# Nanobody edits against a Chryseobacterium sorting-domain protein

Target sequence: MNKKLSICAVVLGIQISAQCNSLTLPYTEDFESVTTPALPACTTIQNAGTGSNWVTRQGAFTGIDSKALTYRYDSSNDANAWFFTPGLNLTGGVEYKLTYTYSGSGFEEKLKIAYGTSNSSTSMTNQLADYPDIIDEEAHTESVTFTPSATGVYYMGFNCYSVADQFFLQVDDINVIASQLSTSEVMNRNNAVKIYPNPFVDMIHINKVEDVRSVSVTDISGKLLKTVDKPSTELYLKELGPGLYMLKLEMKDGSQKVIKIIKN

Starting nanobody (VHH): EVQLVESGGGLVQPGRSLTLSCAASGFAGGISYAGWYRQAPGKQRELVAAISSVNTKYADSVKGRFTISRDNAKNSIYLQMNSLRPEDTALYYCAADDFATDKNYWGQGTQVTVSS

Backbone model:
């Protein structure tokens, strides 16, 4: 019965675990490098309630068209979901700027943003912003500044606290820099490119096309149907049958934007 | 596999009513979001009505005239359109999201034309 020998080496003193080093600024997270629903490396979530959790997702009927941090409602339970950035190396007494984009889906969503010294809801004692009535479906890009009192590692926290039975809340394009650095060029390129109309009949317009290196179109299975290098403001697609397609924009800065399009 | 199929569109006179239906099939976890969108020629697509489990939202232009509902037993979403106006003329799309897979889906659209 007792073939098992107890290992006396229970006290090893060293554990090997995956480590996430704190980051030097600038910090940027646009969620485009992940495979949904996975979170970016070294980010964390905490469900401090009984509702849903944050995931990554593209397409949630909001004003954000790309992959984004996404809360989907729970029909019966209020949200209390936290997302935390990796640890960021900040210097006490230095002013920093946090920039982010958020969007609801036309119901009533609630978003709170804070920072603290650990990736835990109980450490989020420094509130930065509170949006208790997100009732439109438009993307909003906002910035807040803050000055930590001590040098150390800090975490930015994003808390969805919507009541039950709303819909979606998304967060995207998180950026942290020291305030003397300009972030306008980084944020402008991600927020400026739009395509319309959608659905379309024969043609799609691309605004800000000078920022786009190439465009590709795939069907829902991922089959490549068309590629256009150095696109013009008009993308002609009348050869496609009616249906659902994916439009992928390769931006000149190396980023990508993927948009669901519908041909009539 | 997963499909959303709209029906009930057509040509109607101003002031009359139509009911659009959207039959959902192949959803693994049921419909978490359901909505009706429309696009008139030369215009951007706009939300008409949306429903979560019990909460609804309407575009201002249709409030009081249109009603969204859902029948979870039939996996169907409905849009009752009363007091139709010529400016309601559009291609109407059903959209829905699957609780189990976090994927959204769109129908192919049904044409509604309101003219005398």
């Amino acid at each position: 019965m007792n073939k098992k020998l107890s290992i006396c080496a229970v006290v090893l003193g060293i554990q090997i675990s995956a480590q996430c080093n704190s980051l030097t600024l600038p910090y940027t997270e646009d969620f485009e490098s992940v495979t949904t629903p996975a979170l970016p490396a070294c980010t964390t979530i905490q469900n401090a309630g009984t509702g849903s959790n944050w995931v990554t997702r593209q397409g949630a009927f909001t004003g954000i068209d790309s992959k984004a941090l996404t809360y989907r409602y729970d029909s019966s339970n209020d949200a209390n979901a936290w997302f935390f950035t990796p640890g960021l190396n900040l210097t006490g007494g230095v002013e920093y700027k946090l920039t982010y984009t958020y969007s609801g889906s036309g119901f009533e969503e609630k978003l709170k943003i804070a920072y603290g010294t650990s990736n835990s809801s109980t450490s989020m004692t420094n509130q930065l912003a509170d949006y208790p009535d997100i009732i439109d479906e438009e993307a909003h890009t906002e910035s807040v500044t803050f000055t930590p009192s001590a040098t150390g590692v800090y975490y930015m926290g994003f808390n969805c606290y919507s009541v039950a039975d709303q819909f979606f809340l998304q967060v995207d394009d998180i950026n942290v820099i020291a305030s003397q650095l300009s972030t306008s060029e980084v944020m402008n390129r991600n927020n400026a490119v739009k395509i319309y109309p959608n659905p379309f009949v024969d043609m799609i317009h691309i605004n800000k096309v000078e920022d786009v290196r190439s465009v590709s179109v795939t069907d829902i299975s991922g089959k490549l149907l068309k590629t256009v290098d150095k696109p013009s403001t008009e993308l002609y697609l009348k050869e496609l049958g009616p249906g659902l397609y994916m439009l992928k924009l390769e931006m000149k800065d190396g980023s990508q934007k993927v948009i669901k399009i519908i041909k009539n | 596999e997963v499909q959303l199929v709209e029906s009930g569109g057509g040509l109607v006179q101003p002031g009359r009513s139509l009911t659009l239906s959207c039959a959902a099939s192949g959803f693994a976890g049921g419909i978490s979001y359901a909505g009706w969108y429309r696009q008139a020629p030369g215009k951007q697509r706009e939300l008409v009505a949306a429903i979560s489990s019990v909460n609804t939202k309407y575009a201002d232009s249709v409030k009081g005239r249109f009603t969204i509902s859902r029948d979870n037993a039939k996996n169907s979403i409905y849009l009752q359109m009363n007091s139709l106006r010529p400016e309601d003329t559009a291609l109407y799309y059903c959209a829905a999201d699957d609780f189990a897979t976090d994927k959204n889906y769109w129908g192919q659209g049904t044409q509604v034309t309101v003219s005398s």

The target was a secretion system C-terminal sorting domain-containing protein from Chryseobacterium, possibly just one domain of it. Its site combined aromatic residues (F61, Y73, F107, F167, F168) with the basic strand residues R57 and R72 and an acidic loop residue, D165. At the start, the binder's CDR2 lay against target D165 and F107, CDR3 faced the arginines, and binder Y33, Y37 and W106 met target F61.

Every structure here was computed, and the outcomes came from assessing those predicted interfaces, with nothing measured. Numbering runs sequentially along each chain and follows no antibody scheme.

## CDR2 and the target loops

Round 1 made V54→R in CDR2, where the valine only grazed target D165. With this edit, the target was predicted to be held more tightly, and R54 was carried forward. The arginine formed a salt bridge and a backbone hydrogen bond with target D165, and also bonded to the backbone of target S75. A long, positive side chain probably suited this polar, acidic edge better than valine, although contacts also changed in CDR3.

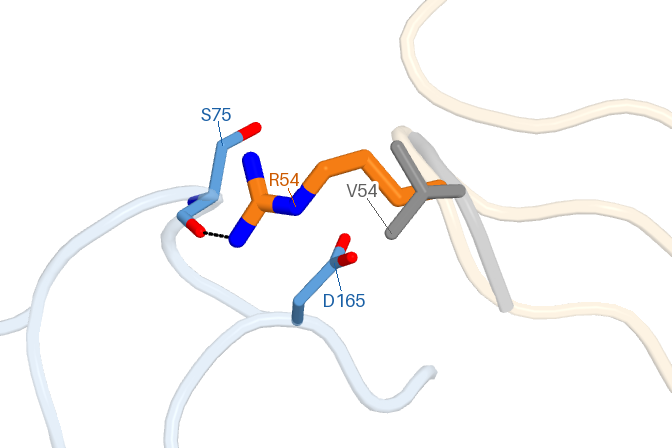
V54→R beside target S75 and D165, with the old side chain gray, the new one orange and target residues blue. The close-ups each come from a single predicted structure, whose polar contacts are dashed; only those that persist from model to model count as bonds in the text.

Round 2 tried K57→S on the binder, whose lysine lay against target G106 and F107 and hydrogen-bonded to the G106 backbone. Introduced into the best design so far, the edit had little effect on predicted binding and was set aside. Serine kept the hydrogen bond and the F107 contact, suggesting that lysine's length and charge were dispensable.

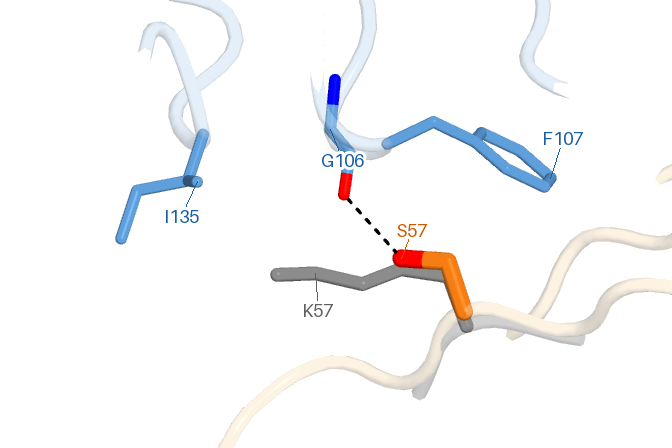
Binder K57→S with target G106, F107 and I135.

Round 3 replaced the same lysine, next to target G106 and F107, with K57→Y. The variant brought no real gain or loss in the prediction, so lysine stayed. Tyrosine rested on both residues and added a hydrogen bond to target E137, which may only have replaced bonds to water.

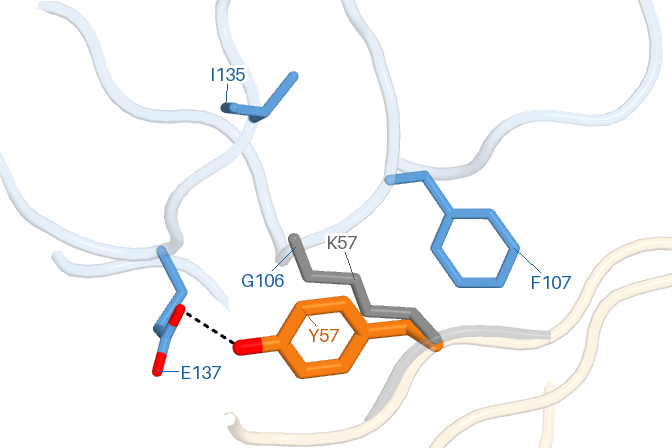
Binder K57→Y with target G106, F107, I135 and E137, the old binder laid onto the new pose.

Round 4 tested K57→F at that contact with target G106 and F107. The target was expected to be held about equally tightly, and the edit was not adopted. Phenylalanine touched both residues but gave up the hydrogen bond, so this position seemed to ask little of its side chain.

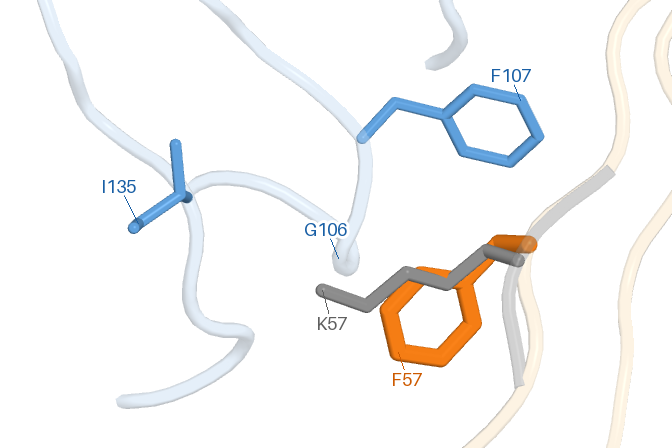
Binder K57→F with target G106, F107 and I135.

## CDR3 and the target arginines

Round 5 reversed a CDR3 charge with K103→E. The lysine had bonded to target R57 through its own backbone. The edit left modelled binding much as it was and was not kept. Glutamate only brushed target R57 and formed no salt bridge, which probably explains why the complementary charge brought nothing.

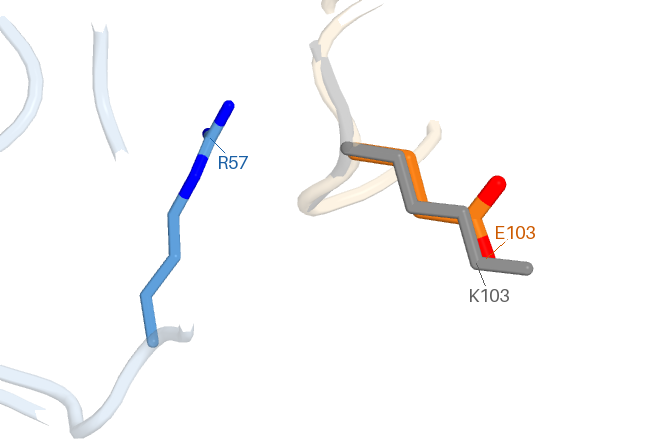
K103→E beside target R57.

Round 6 made D97→F in CDR3, replacing an aspartate that formed salt bridges with target R57 and R72 and touched target F168. This variant was a keeper, predicted to bind better, and F97 joined R54 in the best design so far. The ring settled against target Y73, F167 and F168, while binder D102 took up salt bridges with both arginines. The likely benefit was that the aromatic patch gained a nonpolar partner while the target's charges stayed paired.

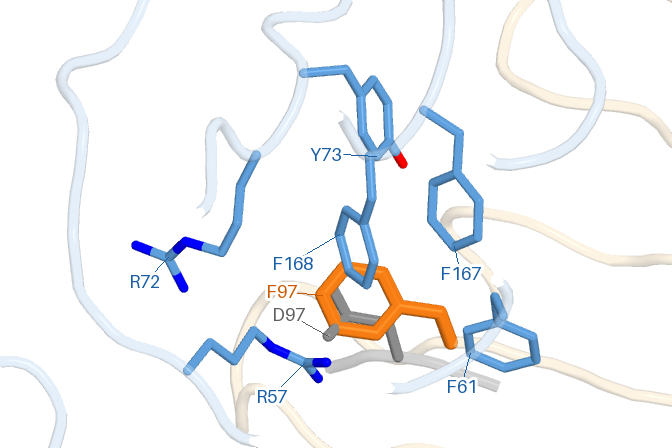
D97→F among target R57, F61, R72, Y73, F167 and F168.

Round 7 combined D102→Q + N104→Y in CDR3. Binder D102 had paired with target R57 and R72, and binder N104 had hydrogen-bonded to target R57 and leaned on target F61. With both edits, the target was predicted to be held far more weakly, and they were discarded. The complex could not be modelled reliably, leaving no new contacts to interpret. Lost charge pairing and crowding by tyrosine were both plausible, but their effects could not be separated.

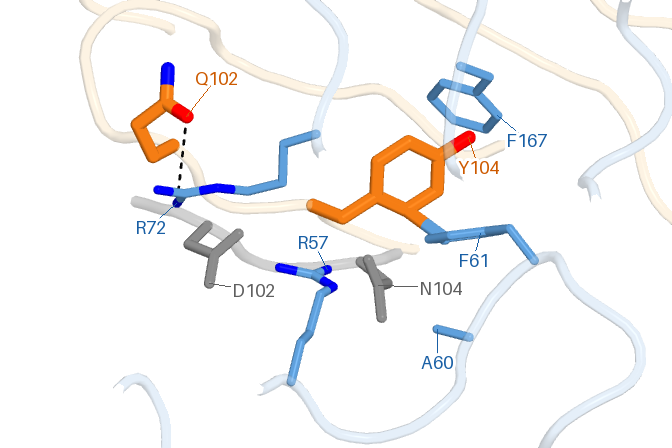
D102→Q + N104→Y with target R57, A60, F61, R72 and F167.

## CDR1, CDR2 and the contact with target F61

Round 8 paired S32→D + K57→S. In CDR1, the backbone of S32 had hydrogen-bonded to target Y73, while binder K57 lay on target G106 and F107. Together the edits improved predicted binding, and both were carried forward. D32 made only a glancing contact with target Y73, and S57 bonded to the target's G106 backbone while staying against F107. K57→S alone had been neutral, but that was before F97 arrived, so neither edit could take sole credit. The contacts did not clearly explain the gain.

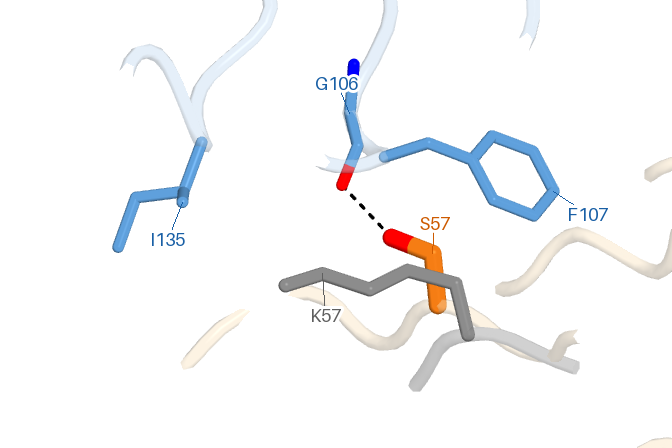
Binder K57→S, one edit of the pair, with target G106, F107 and I135.

Round 9 tried R54→N, where the binder's arginine bonded to the backbone of target S75 and lay against target D165. The variant came out about level in computed binding, and arginine stayed. Asparagine lost the S75 bond but kept the backbone hydrogen bond to D165, and neighbouring binder N55 gained contacts with that aspartate. These may have made up the difference.

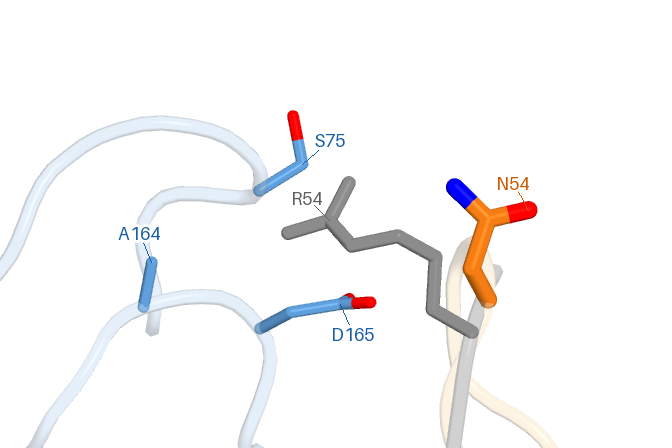
R54→N with target S75, A164 and D165.

Round 10 made N104→V in CDR3, replacing the amide that bonded to target R57 and touched target F61. The prediction was a weaker hold on the target, so the edit was dropped. Valine met target A60, F61 and F168 but lost the hydrogen bond, and the binder shifted, rearranging its framework contacts. The added nonpolar contact apparently did not repay those changes.

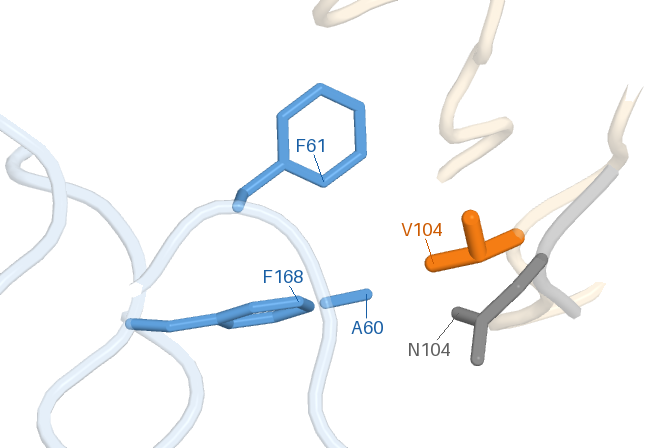
N104→V with target A60, F61 and F168, the old binder laid onto the new pose.

Round 11 put S53→K into CDR2, where the serine hydrogen-bonded to target D165. The edit made no appreciable difference to predicted binding and was left out. Lysine rested against target S75 without forming a salt bridge to D165, probably trading one modest contact for another.

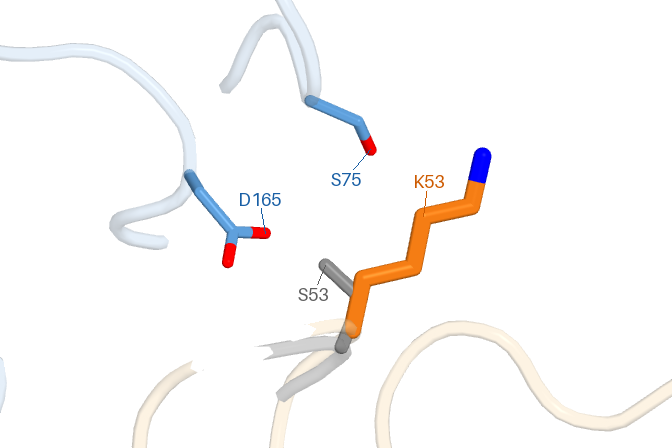
S53→K with target S75 and D165.

## The aromatic patch and its polar neighbours

Round 12 tested F97→V, at the binder ring lying against target Y73, F167 and F168. The variant was one to drop, predicted to bind far worse. Valine touched target F61 instead, and was probably too short to fill the space that the ring had occupied.

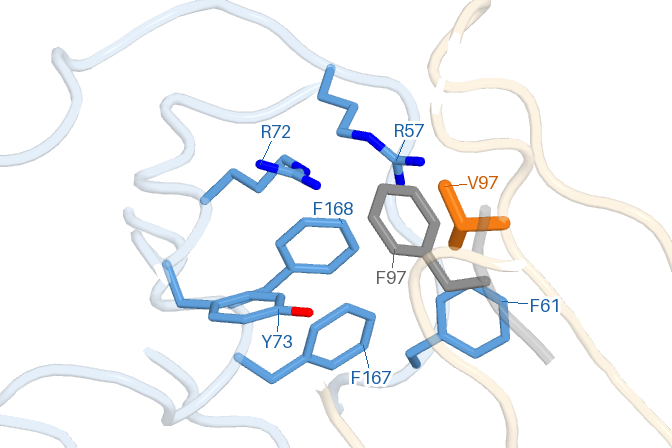
F97→V among target R57, F61, R72, Y73, F167 and F168.

Round 13 made D102→W, replacing the binder aspartate paired with target R57 and R72. The target was expected to be held much more weakly, and D102 stayed. Tryptophan kept the backbone hydrogen bond to target R57 and lay against both arginines, but the salt bridges were gone. This suggested that bulk could not substitute for negative charge here, a reading consistent with round 7.

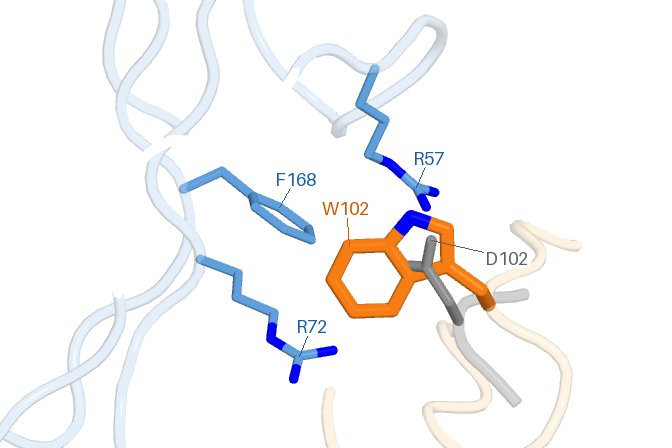
D102→W with target R57, R72 and F168.

Round 14 restored the starting residue with F97→D, again replacing the ring against target Y73, F167 and F168. In this binder, the edit greatly impaired modelled binding and was rejected. Aspartate regained its salt bridges with target R57 and R72 and touched target F61 and F168. With binder D102 already serving those arginines, another acid was probably worth less than the aromatic packing it displaced.

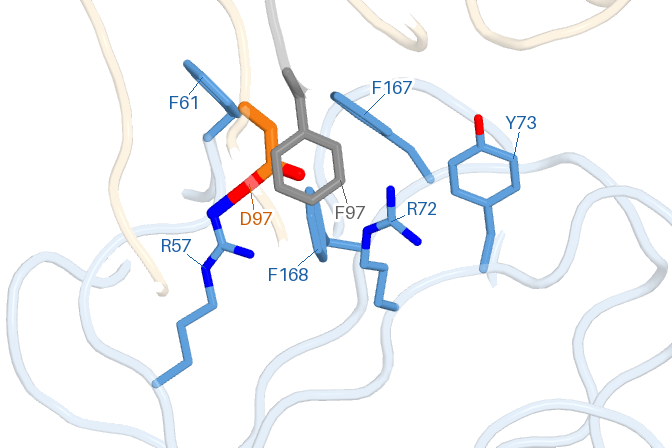
F97→D among target R57, F61, R72, Y73, F167 and F168.

Round 15 combined D32→W + N104→E. Binder D32 had scarcely reached target Y73, while binder N104 bonded to target R57 and touched target F61. The variant was predicted to bind far worse and was dropped. Tryptophan likewise only skimmed target Y73, and glutamate formed a salt bridge with target R57 while contacting A60 and F61. These contacts did not account for the loss. Burying a charge beside a ring might have been costly, but either edit could have been responsible.

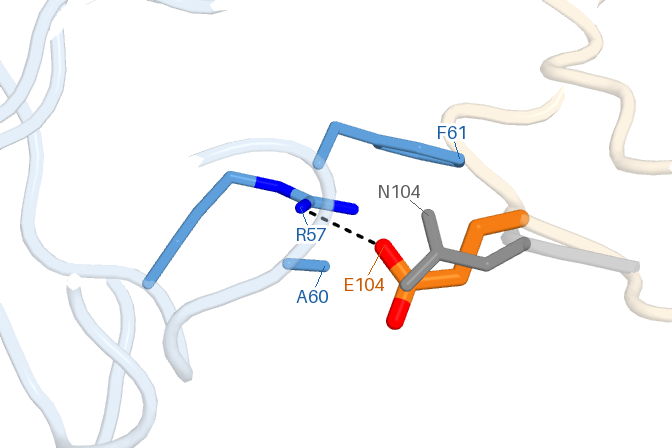
N104→E, one edit of the pair, with target R57, A60 and F61.

Round 16 made N55→G in CDR2. The asparagine had rested on target F107 and hydrogen-bonded to both the backbone and side chain of target D165. With glycine, the predicted hold on the target was far weaker, and N55 was retained. Glycine hardly reached F107, and the bonds to D165 disappeared from both this position and binder S52. The asparagine probably helped to organise the loop as well as making contacts of its own.

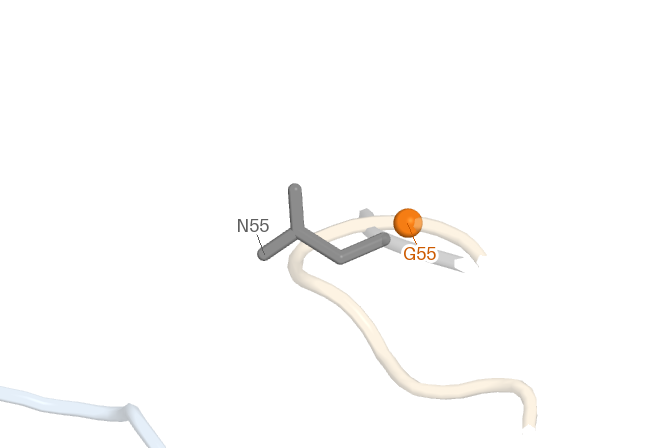
N55→G, the old binder laid onto the new pose, with no target residue near enough to be drawn.

## The whole interface

The overall best design came from round 8 and carried S32→D + V54→R + K57→S + D97→F. It was predicted to bind far better than the start, with a confidently modelled interface.

Final nanobody: EVQLVESGGGLVQPGRSLTLSCAASGFAGGIDYAGWYRQAPGKQRELVAAISSRNTSYADSVKGRFTISRDNAKNSIYLQMNSLRPEDTALYYCAAFDFATDKNYWGQGTQVTVSS

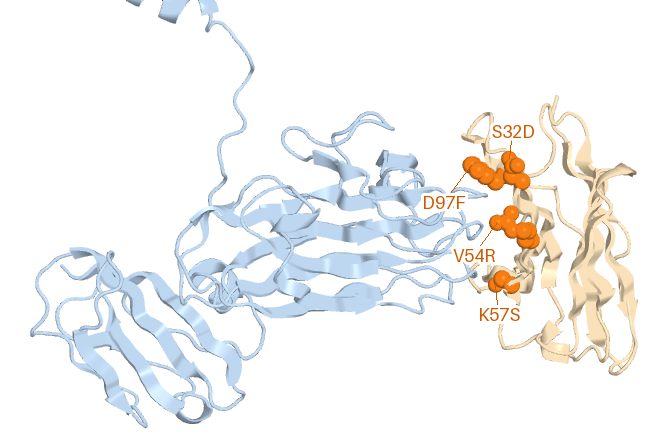
The final complex, with the target pale blue, the binder pale orange and the side chains that differ from the start as orange spheres.

The predictions favored a binder that met the target's rings and charges with separate residues. In CDR3, that meant phenylalanine at 97 against target Y73, F167 and F168, and aspartate at 102 against target R57 and R72. Asparagine remained the preferred residue at binder 104, between target R57 and F61. Binder Y33, Y37 and W106 also lay against F61 but were never varied.

In CDR2, the predictions favored hydrogen bonds around target D165, with asparagine at binder 55 and a polar residue, arginine or asparagine, at 54. Binder positions 53, 57 and 103 tolerated the substitutions tried, and D32 with S57 was supported only as a pair. The edits to avoid, on these predictions, were a small or acidic residue at 97, loss of the acid at 102, valine at 104 and removal of the side chain at 55.